A helical minibinder at the surface of a DUF4488 domain

The target is a DUF4488 domain-containing protein from Flavobacteriaceae.

Target sequence: MRNIYILFLLTFLSVPLSAQNSLVHIPASKTLVGIWKQTGVTNPRTGEIMDVKSGNYKVINADGTYYTFITWGIENPSKDTGIGQYGTYKVTSENTLVENIVQHTVNPMLNGKNSILKFELIDDNTLMMAWSPNTINWVKERWTRLPLSM

Starting binder sequence: MSSDERVELLRIRIRALLPRAMVFPGDDSRSNKRSAFRIFLRLLLRYFKHDDFSPDLMRRVYRRFADEYDLPDEELERLFERALRRAERRRR

Predicted complex (target, then binder):
């Protein structure tokens, strides 16, 4: 009998606490949930974060869904606003999550692909994110929470 | 807003959106540059459609993008110009 079967049996007898309490960590403060404005991106020349008004916004929902929207107007942001991408996400550690891109409106070749992200909440309203298509090159972003209620 | 400030603002907006829209087909730098060019062009022409940007301003934004990405050749410049002229005709 393989040791794996013995471990499964003991898990069954102990009542699977992990199934009831979930070992998937969503921060207790729900600090990822919110509407976030992109306020910084990596400067490709220096490697440092530079301030931006990109018109890119991200909505992270408690139900494991997300979407981004883009204000395309430079001088009048309300002139044209549309979805950038949407999909689902799953927090996989204290500082990592995976997005599944259901649809990317700028590049449909990304439809159905996963994106691995690292994240850090600097404070309640400042979210640093880094993403990588290949786990070698990381693109850093700063996101600032929009007020939901005051 | 000055013309230089508009060029820089648009360049930064595209720079912020472009990496999340790319597919990286591996270590082939030429294929990655062509992918970056294609996505850049789609983003730039979307702005061209929706704002009162001149074709000359678009060329200045393209030049800065080409310098940043070390785009290699006259072929991509010709493709850019053809696409810009086509977009200009549709806007009229």
């Amino acid at each position: 009998m393989r040791n794996i079967y013995i471990l499964f049996l003991l898990t069954f007898l102990s009542v699977p606490l992990s199934a009831q309490n979930s070992l998937v960590h969503i921060p207790a403060s729900k600090t990822l949930v919110g509407i976030w404005k992109q306020t910084g991106v990596t400067n490709p020349r220096t490697g440092e974060i530079m301030d931006v008004k990109s018109g890119n916004y991200k909505v992270i929902n408690a139900d494991g869904t997300y979407y981004t929207f883009i204000t395309w107007g430079i001088e009048n942001p309300s002139k044209d606003t549309g979805i950038g991408q949407y999909g689902t996400y799953k927090v996989t550690s204290e500082n990592t999550l995976v997005e599944n891109i259901v649809q990317h409106t700028v590049n449909p070749m990304l439809n159905g692909k996963n994106s691995i992200l690292k994240f850090e909440l600097i404070d309640d309203n400042t979210l640093m994110m880094a993403w990588s298509p290949n786990t070698i090159n990381w693109v850093k972003e700063r996101w600032t929470r929009l007020p939901l209620s005051m | 807003m000055s013309s230089d400030e508009r060029v820089e603002l648009l360049r930064i907006r595209i720079r912020a959106l472009l990496p999340r829209a790319m597919v990286f087909p591996g270590d082939d730098s030429r294929s990655n540059k062509r992918s970056a060019f294609r996505i850049f062009l789609r983003l730039l022409l979307r702005y061209f459609k929706h704002d009162d940007f001149s074709p000359d301003l678009m060329r200045r934004v393209y030049r800065r993008f080409a310098d940043e990405y070390d785009l290699p050749d006259e072929e991509l410049e010709r493709l850019f110009e053809r696409a810009l002229r086509r977009a200009e005709r549709r806007r009229r």

The site spans several strands and their neighboring loops. It offers nonpolar side chains such as Met50, Ile70, Trp72 and Val106, along with charged ones such as Lys79, Glu99 and Glu141. The 92-residue binder meets it mainly through its first and second helices. All structures and changes in binding described here are computed, and none has been checked by experiment. Every mutation is in the binder, and each mutant is compared with the parent sequence, the best design up to that point.

R20W, in the first helix, is predicted to be deleterious. Binder Arg20 forms salt bridges with target Glu99 and Glu141, lies against Trp131 and hydrogen bonds through its backbone to His104. Tryptophan trades these for packing on target Val139, and the neighboring binder residues rearrange. Pairing with the glutamates appears to outweigh any repulsion between the arginine and nearby target Lys58.

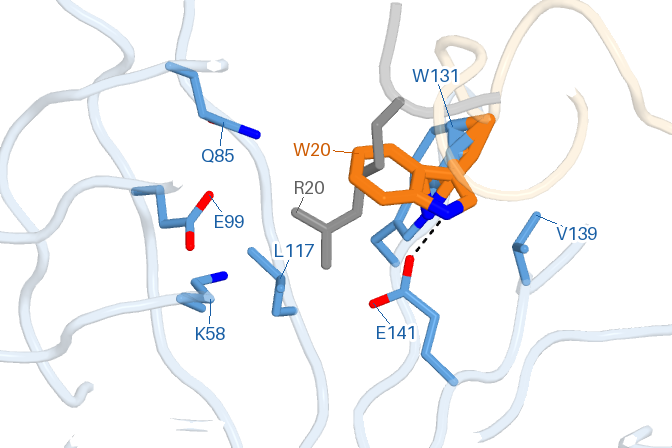
R20W near target Lys58, Glu99, Trp131 and Glu141, with the old side chain gray, the new one orange and target residues blue. Throughout, dashed lines are the polar contacts of just the one model drawn; the text follows the consensus of the predictions, so the two can differ.

The combination of R6H, R42L, D51E and E68H is predicted to be strongly deleterious. In the parent, Arg6 and Asp51 pair with target Glu75 and Lys79, respectively, Arg42 hydrogen bonds to the backbone of target Val106, and Glu68 only grazes the target. The mutant cannot be placed reliably, and no single mutation can be blamed.

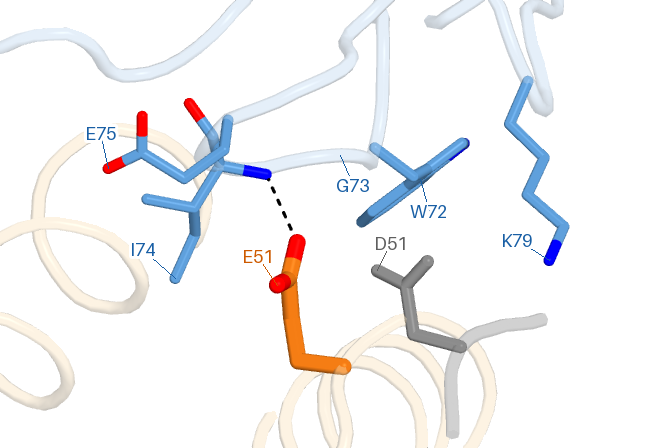
D51E beside target Ile74, Glu75 and Lys79.

A21F, in the first helix, is predicted to be deleterious. Like alanine, phenylalanine touches target Val106 and keeps a backbone hydrogen bond to Asn107, and it also reaches His104. However, binder Arg20 loses its hydrogen bond to that histidine, and binder Asp51 its salt bridge. The ring probably crowds a closely fitting spot.

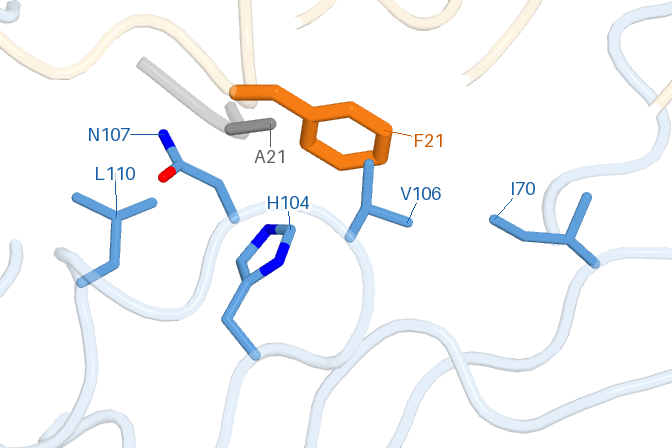
A21F among target His104, Val106 and Asn107.

Together, L9P, R13W, L17Y and H50K are predicted to be highly deleterious. Parent Leu9 and Arg13 rest on target Ile74, Leu17 on target Ile70 and Trp72, and His50 hydrogen bonds to target Asp80. No dependable complex emerges for the mutant. Proline may disrupt the first helix and the larger rings may not fit, but these effects cannot be separated.

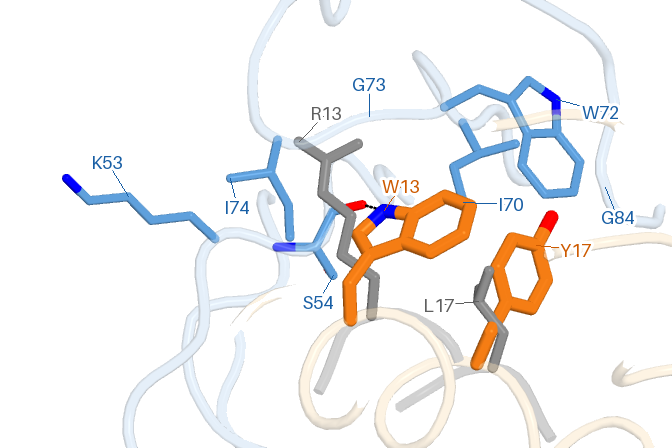
R13W and L17Y near target Ser54, Ile70, Trp72 and Ile74.

Shortening a side chain of the second helix with I39V is predicted to be neutral. Isoleucine packs against target Asn107, whereas valine just brushes Val106 and Asn107. The salt bridge of binder Asp51 also disappears, so neither contact seems essential. The parent sequence is retained.

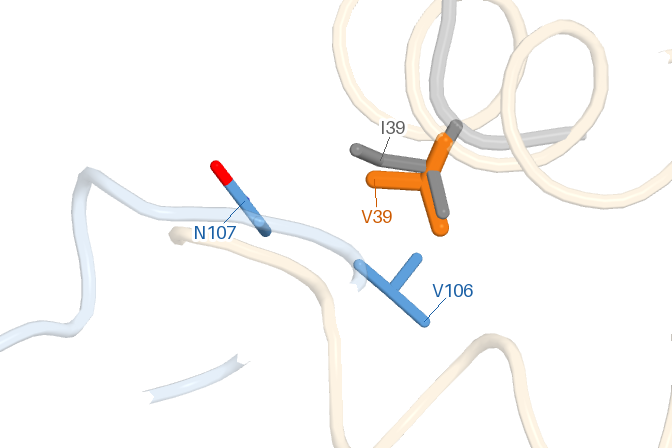
I39V next to target Val106 and Asn107.

A mutant carrying R6Q, A21L, R42F and Y47A is predicted to be severely deleterious. Its binding mode is unresolved. The mutations remove the charge facing target Glu75, add bulk beside Val106, replace the arginine that bonds to the Val106 backbone, and take a ring away from target Trp72. Any of these could contribute.

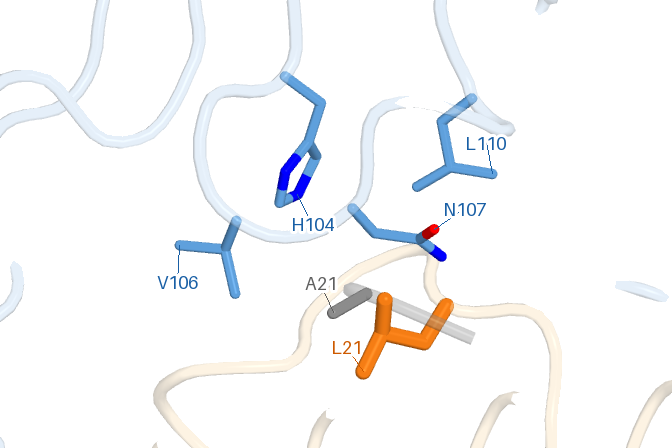
A21L near target His104, Val106 and Asn107.

For R13M, in the first helix, the predicted effect is deleterious. Binder Arg13 hydrogen bonds to the backbone of target Lys53, Thr71 and Gly73. Methionine packs on target Val52, Lys53, Ser54 and Ile74 but cannot donate such bonds. A long side chain here may pay its way only if it satisfies the surrounding backbone. Binder Arg11 also comes close to target Arg45, a like charge.

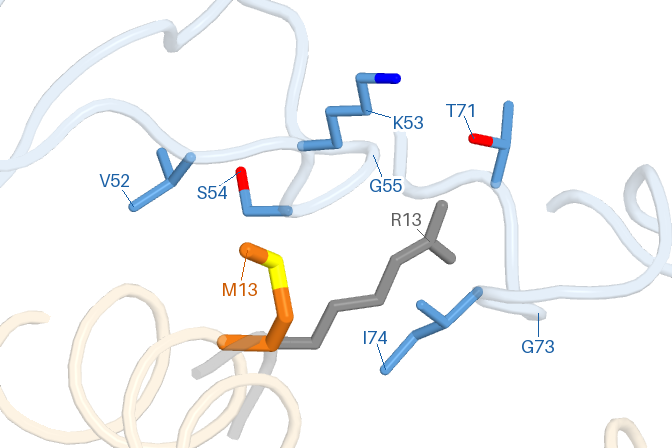
R13M among target Val52, Lys53, Ser54, Thr71, Gly73 and Ile74.

D51S, in the loop after the second helix, is predicted to be beneficial and enters the parent sequence. Aspartate has a salt bridge to target Lys79 and a hydrogen bond to the backbone of Ile74, while serine makes no lasting contact. Binder Arg13 also loses its bond to target Gly73. These losses do not explain the gain, although removing a charge near target Glu75 and Asp80 might help.

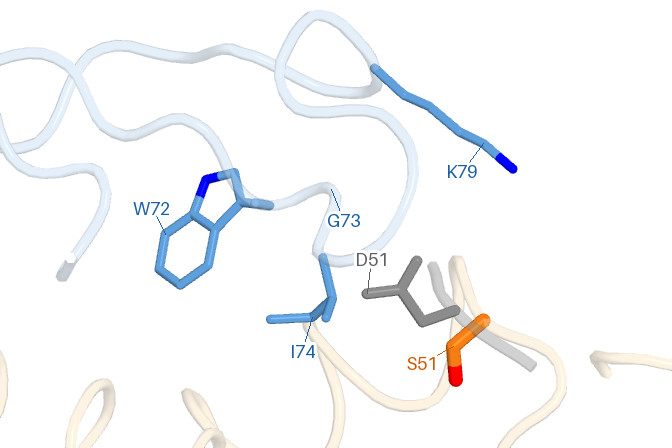
D51S beside target Gly73, Ile74 and Lys79.

I12W, in the first helix, is predicted to be beneficial and is carried forward. Isoleucine touches target Met50 and Val52, whereas tryptophan settles on Met50. Elsewhere, binder Arg46 gains a hydrogen bond to target Thr105, and binder Phe24 leaves target Trp131. The broad indole ring may cover the nonpolar methionine better, though the contacts alone do not establish this.

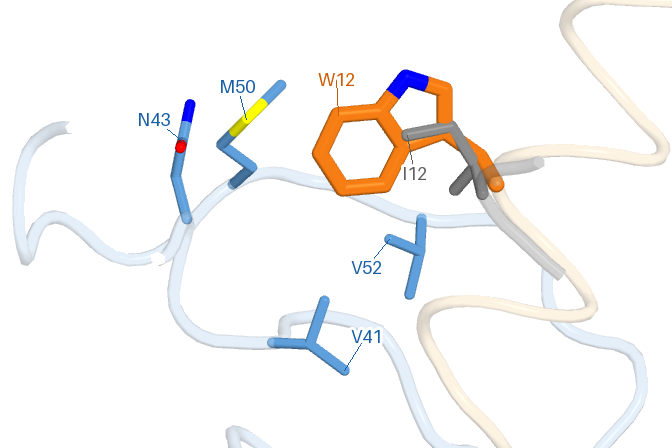
I12W near target Val41, Asn43, Met50 and Val52.

Introducing R13A, L17I, L43I and H50A together is predicted to be beneficial, and all four join the parent sequence. Ala13 gives up the arginine's hydrogen bonds and simply touches target Ser54. Ile17 packs on target Ser54 and Ile70, releasing Asn56 and Trp72. Ile43 retains the packing on target Trp72 and Val106, and Ala50 stays on Trp72 without the histidine's bond to Asp80.

Binder Leu9, Trp12 and Ala16 gain contacts with target Lys53, Val41 and Val52, respectively, while binder Arg46 loses its bonds to Thr105. Compact side chains may let the first helix sit closer, which would explain why alanine is accommodated where methionine fares poorly. No one mutation can be credited, however.

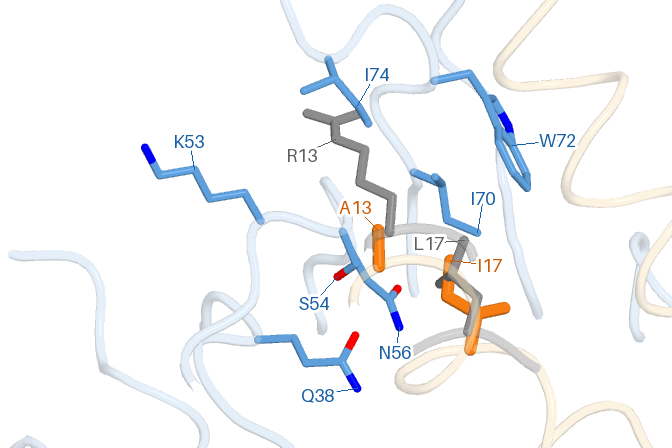
R13A and L17I near target Ser54, Asn56, Ile70 and Trp72.

The set W12L, F24Y, R42L and S51K is predicted to be strongly deleterious. Parent Trp12 now covers target Val41, Asn43 and Met50, and Arg42 engages target Val106, while Phe24 and Ser51 make little or no contact. The mutant has no trustworthy docking arrangement. Lost packing, a lost hydrogen bond and a new positive charge near target Lys79 are all possible causes.

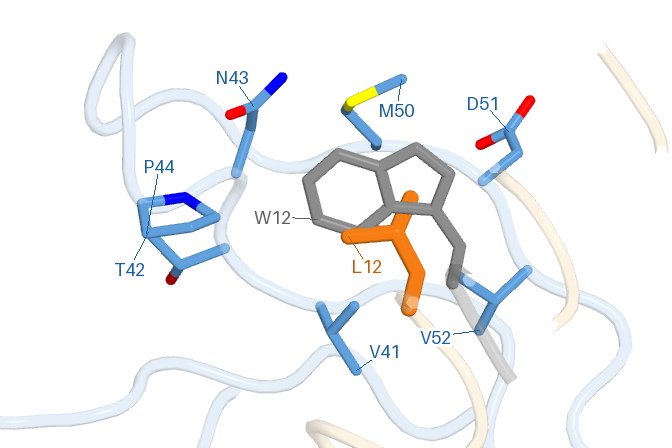
W12L near target Val41, Asn43 and Met50.

V23Q, in the loop after the first helix, is predicted to be highly deleterious. Valine rests on target Met109, and with glutamine the binder's position becomes uncertain. A polar amide is plausibly a poor substitute in this small hydrophobic contact.

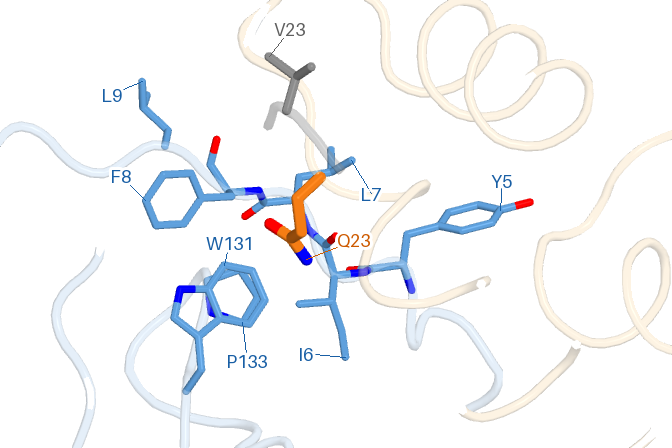
V23Q laid onto the parent's pose, with target Tyr5 to Leu9, Trp131 and Pro133.

The loop mutation D52S is predicted to be neutral and is not adopted. Binder Asp52 pairs with target Lys79, whereas serine hydrogen bonds to target Glu75 through both side chain and backbone. Binder Arg6 meanwhile loses its salt bridge to that glutamate. The exchanged polar contacts seem to be of similar worth.

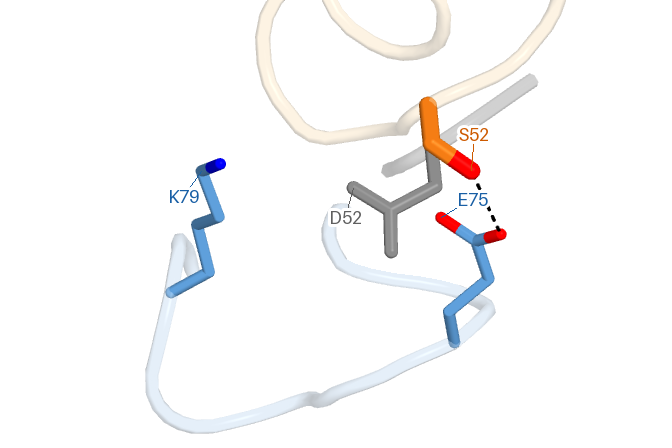
D52S with target Glu75 and Lys79.

Reversing a charge in the second helix with R38E is predicted to be severely deleterious. Binder Arg38 has no persistent target partner, yet the mutant yields no credible complex. Direct contacts offer no explanation, and the cause may lie in the binder's own stability or overall charge.

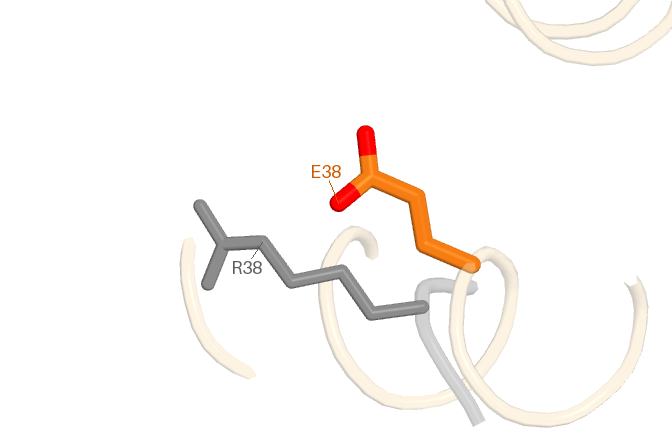
R38E laid onto the parent's pose, with no target residue close enough to draw.

A21G is predicted to be strongly deleterious. Binder Ala21 sets its methyl group against target Val106 and its backbone against Asn107, and the glycine mutant has no well-defined placement. Glycine removes that packing and tends to weaken helices. Since phenylalanine also scores below the parent, the position appears to need a side chain, but a small one.

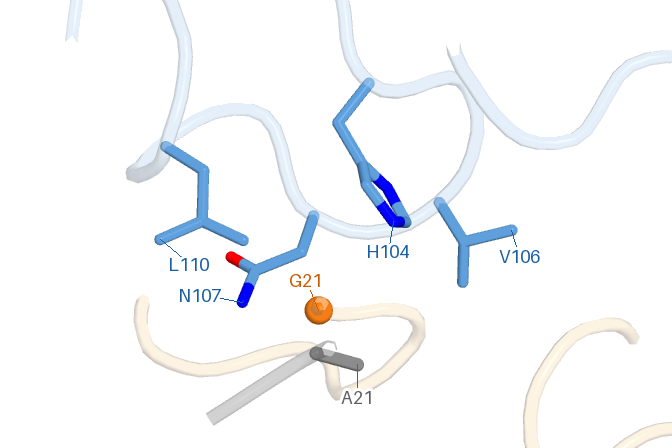
A21G near target His104, Val106 and Asn107.

With R15Q, in the first helix, the predicted effect is neutral, and the parent sequence stands. Both side chains pack on target Pro44, and glutamine also reaches Val41. Binder Leu9, Trp12 and Ala13 shed some packing, while Ala50 and Glu68 gain some. The charge at this position seems dispensable.

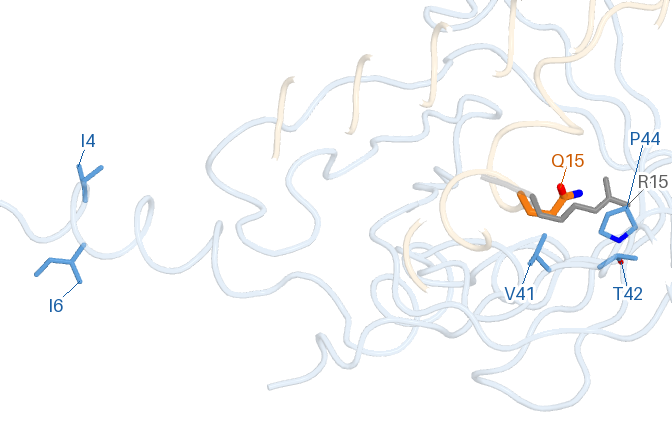
R15Q beside target Val41, Thr42 and Pro44.

L71F, in a binder loop, is predicted to be highly deleterious. Neither leucine nor phenylalanine steadily touches the target, but the binder shifts, and its Ala16 loses a backbone hydrogen bond to target Gln38 and packing on Val41 and Val52. The larger ring may act indirectly by disturbing the binder's own packing.

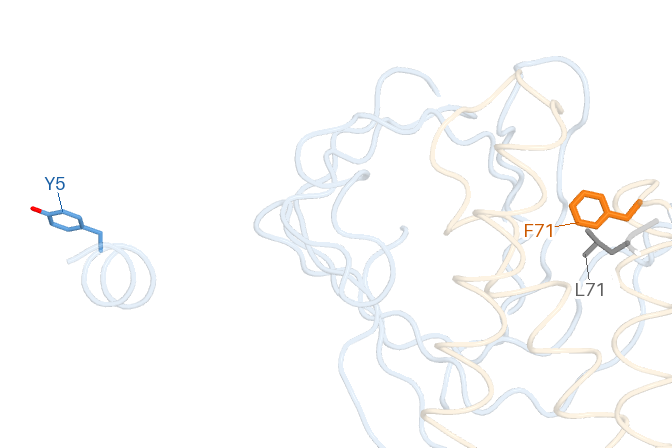
L71F with target Tyr5.

Combining W12V, V23S, F24M and Y47F is predicted to be deleterious. Val12 touches target Met50 and Val52 but misses Val41 and Asn43, which tryptophan reaches. Ser23 moves from target Met109 to Trp131, and the previously unengaged position 24 takes over Met109. Phe47 still packs on target Trp72 and Ile74 but lacks the hydroxyl that bonds to the Ser54 backbone. The first helix also loses some packing, and the cost cannot be assigned to one mutation.

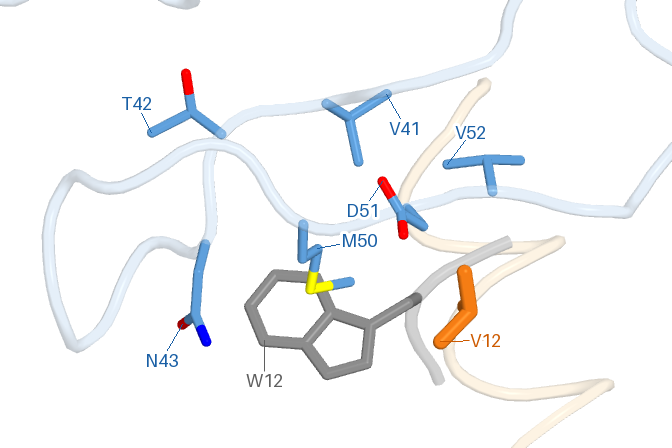
W12V near target Val41, Asn43, Met50 and Val52.

The best design carries I12W, R13A, L17I, L43I, H50A and D51S. It is predicted to be far better than the starting binder, and its interface is modelled with confidence.

Final binder sequence: MSSDERVELLRWAIRAILPRAMVFPGDDSRSNKRSAFRIFLRILLRYFKASDFSPDLMRRVYRRFADEYDLPDEELERLFERALRRAERRRR

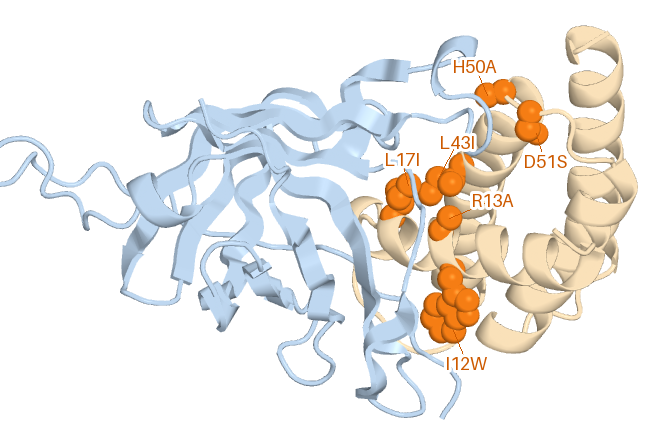
The final complex, with the target pale blue, the binder pale orange and side chains that differ from the start as orange spheres.

For this target, the predictions favor a closely fitting, largely nonpolar binder face with a charged anchor. That anchor is Arg20, paired with target Glu99 and Glu141. Position 12 does best with a broad aromatic side chain over target Met50, position 21 with alanine against target Val106, and position 23 with a small hydrophobic residue on target Met109. Compact residues at 13, 17, 43 and 50 are favored as a group, facing target Ser54, Ile70 and Trp72. Binder Arg42 and Tyr47 supply hydrogen bonds to the target backbone, although neither is tested alone.

Serine is preferred to aspartate at binder position 51, and positions 15, 39 and 52 tolerate modest changes. The predictions argue against tryptophan at 20, glycine or a bulky ring at 21, methionine in place of Arg13, and glutamine at 23. They also favor keeping binder Arg38 and Leu71, which appear to matter without making steady contact with the target.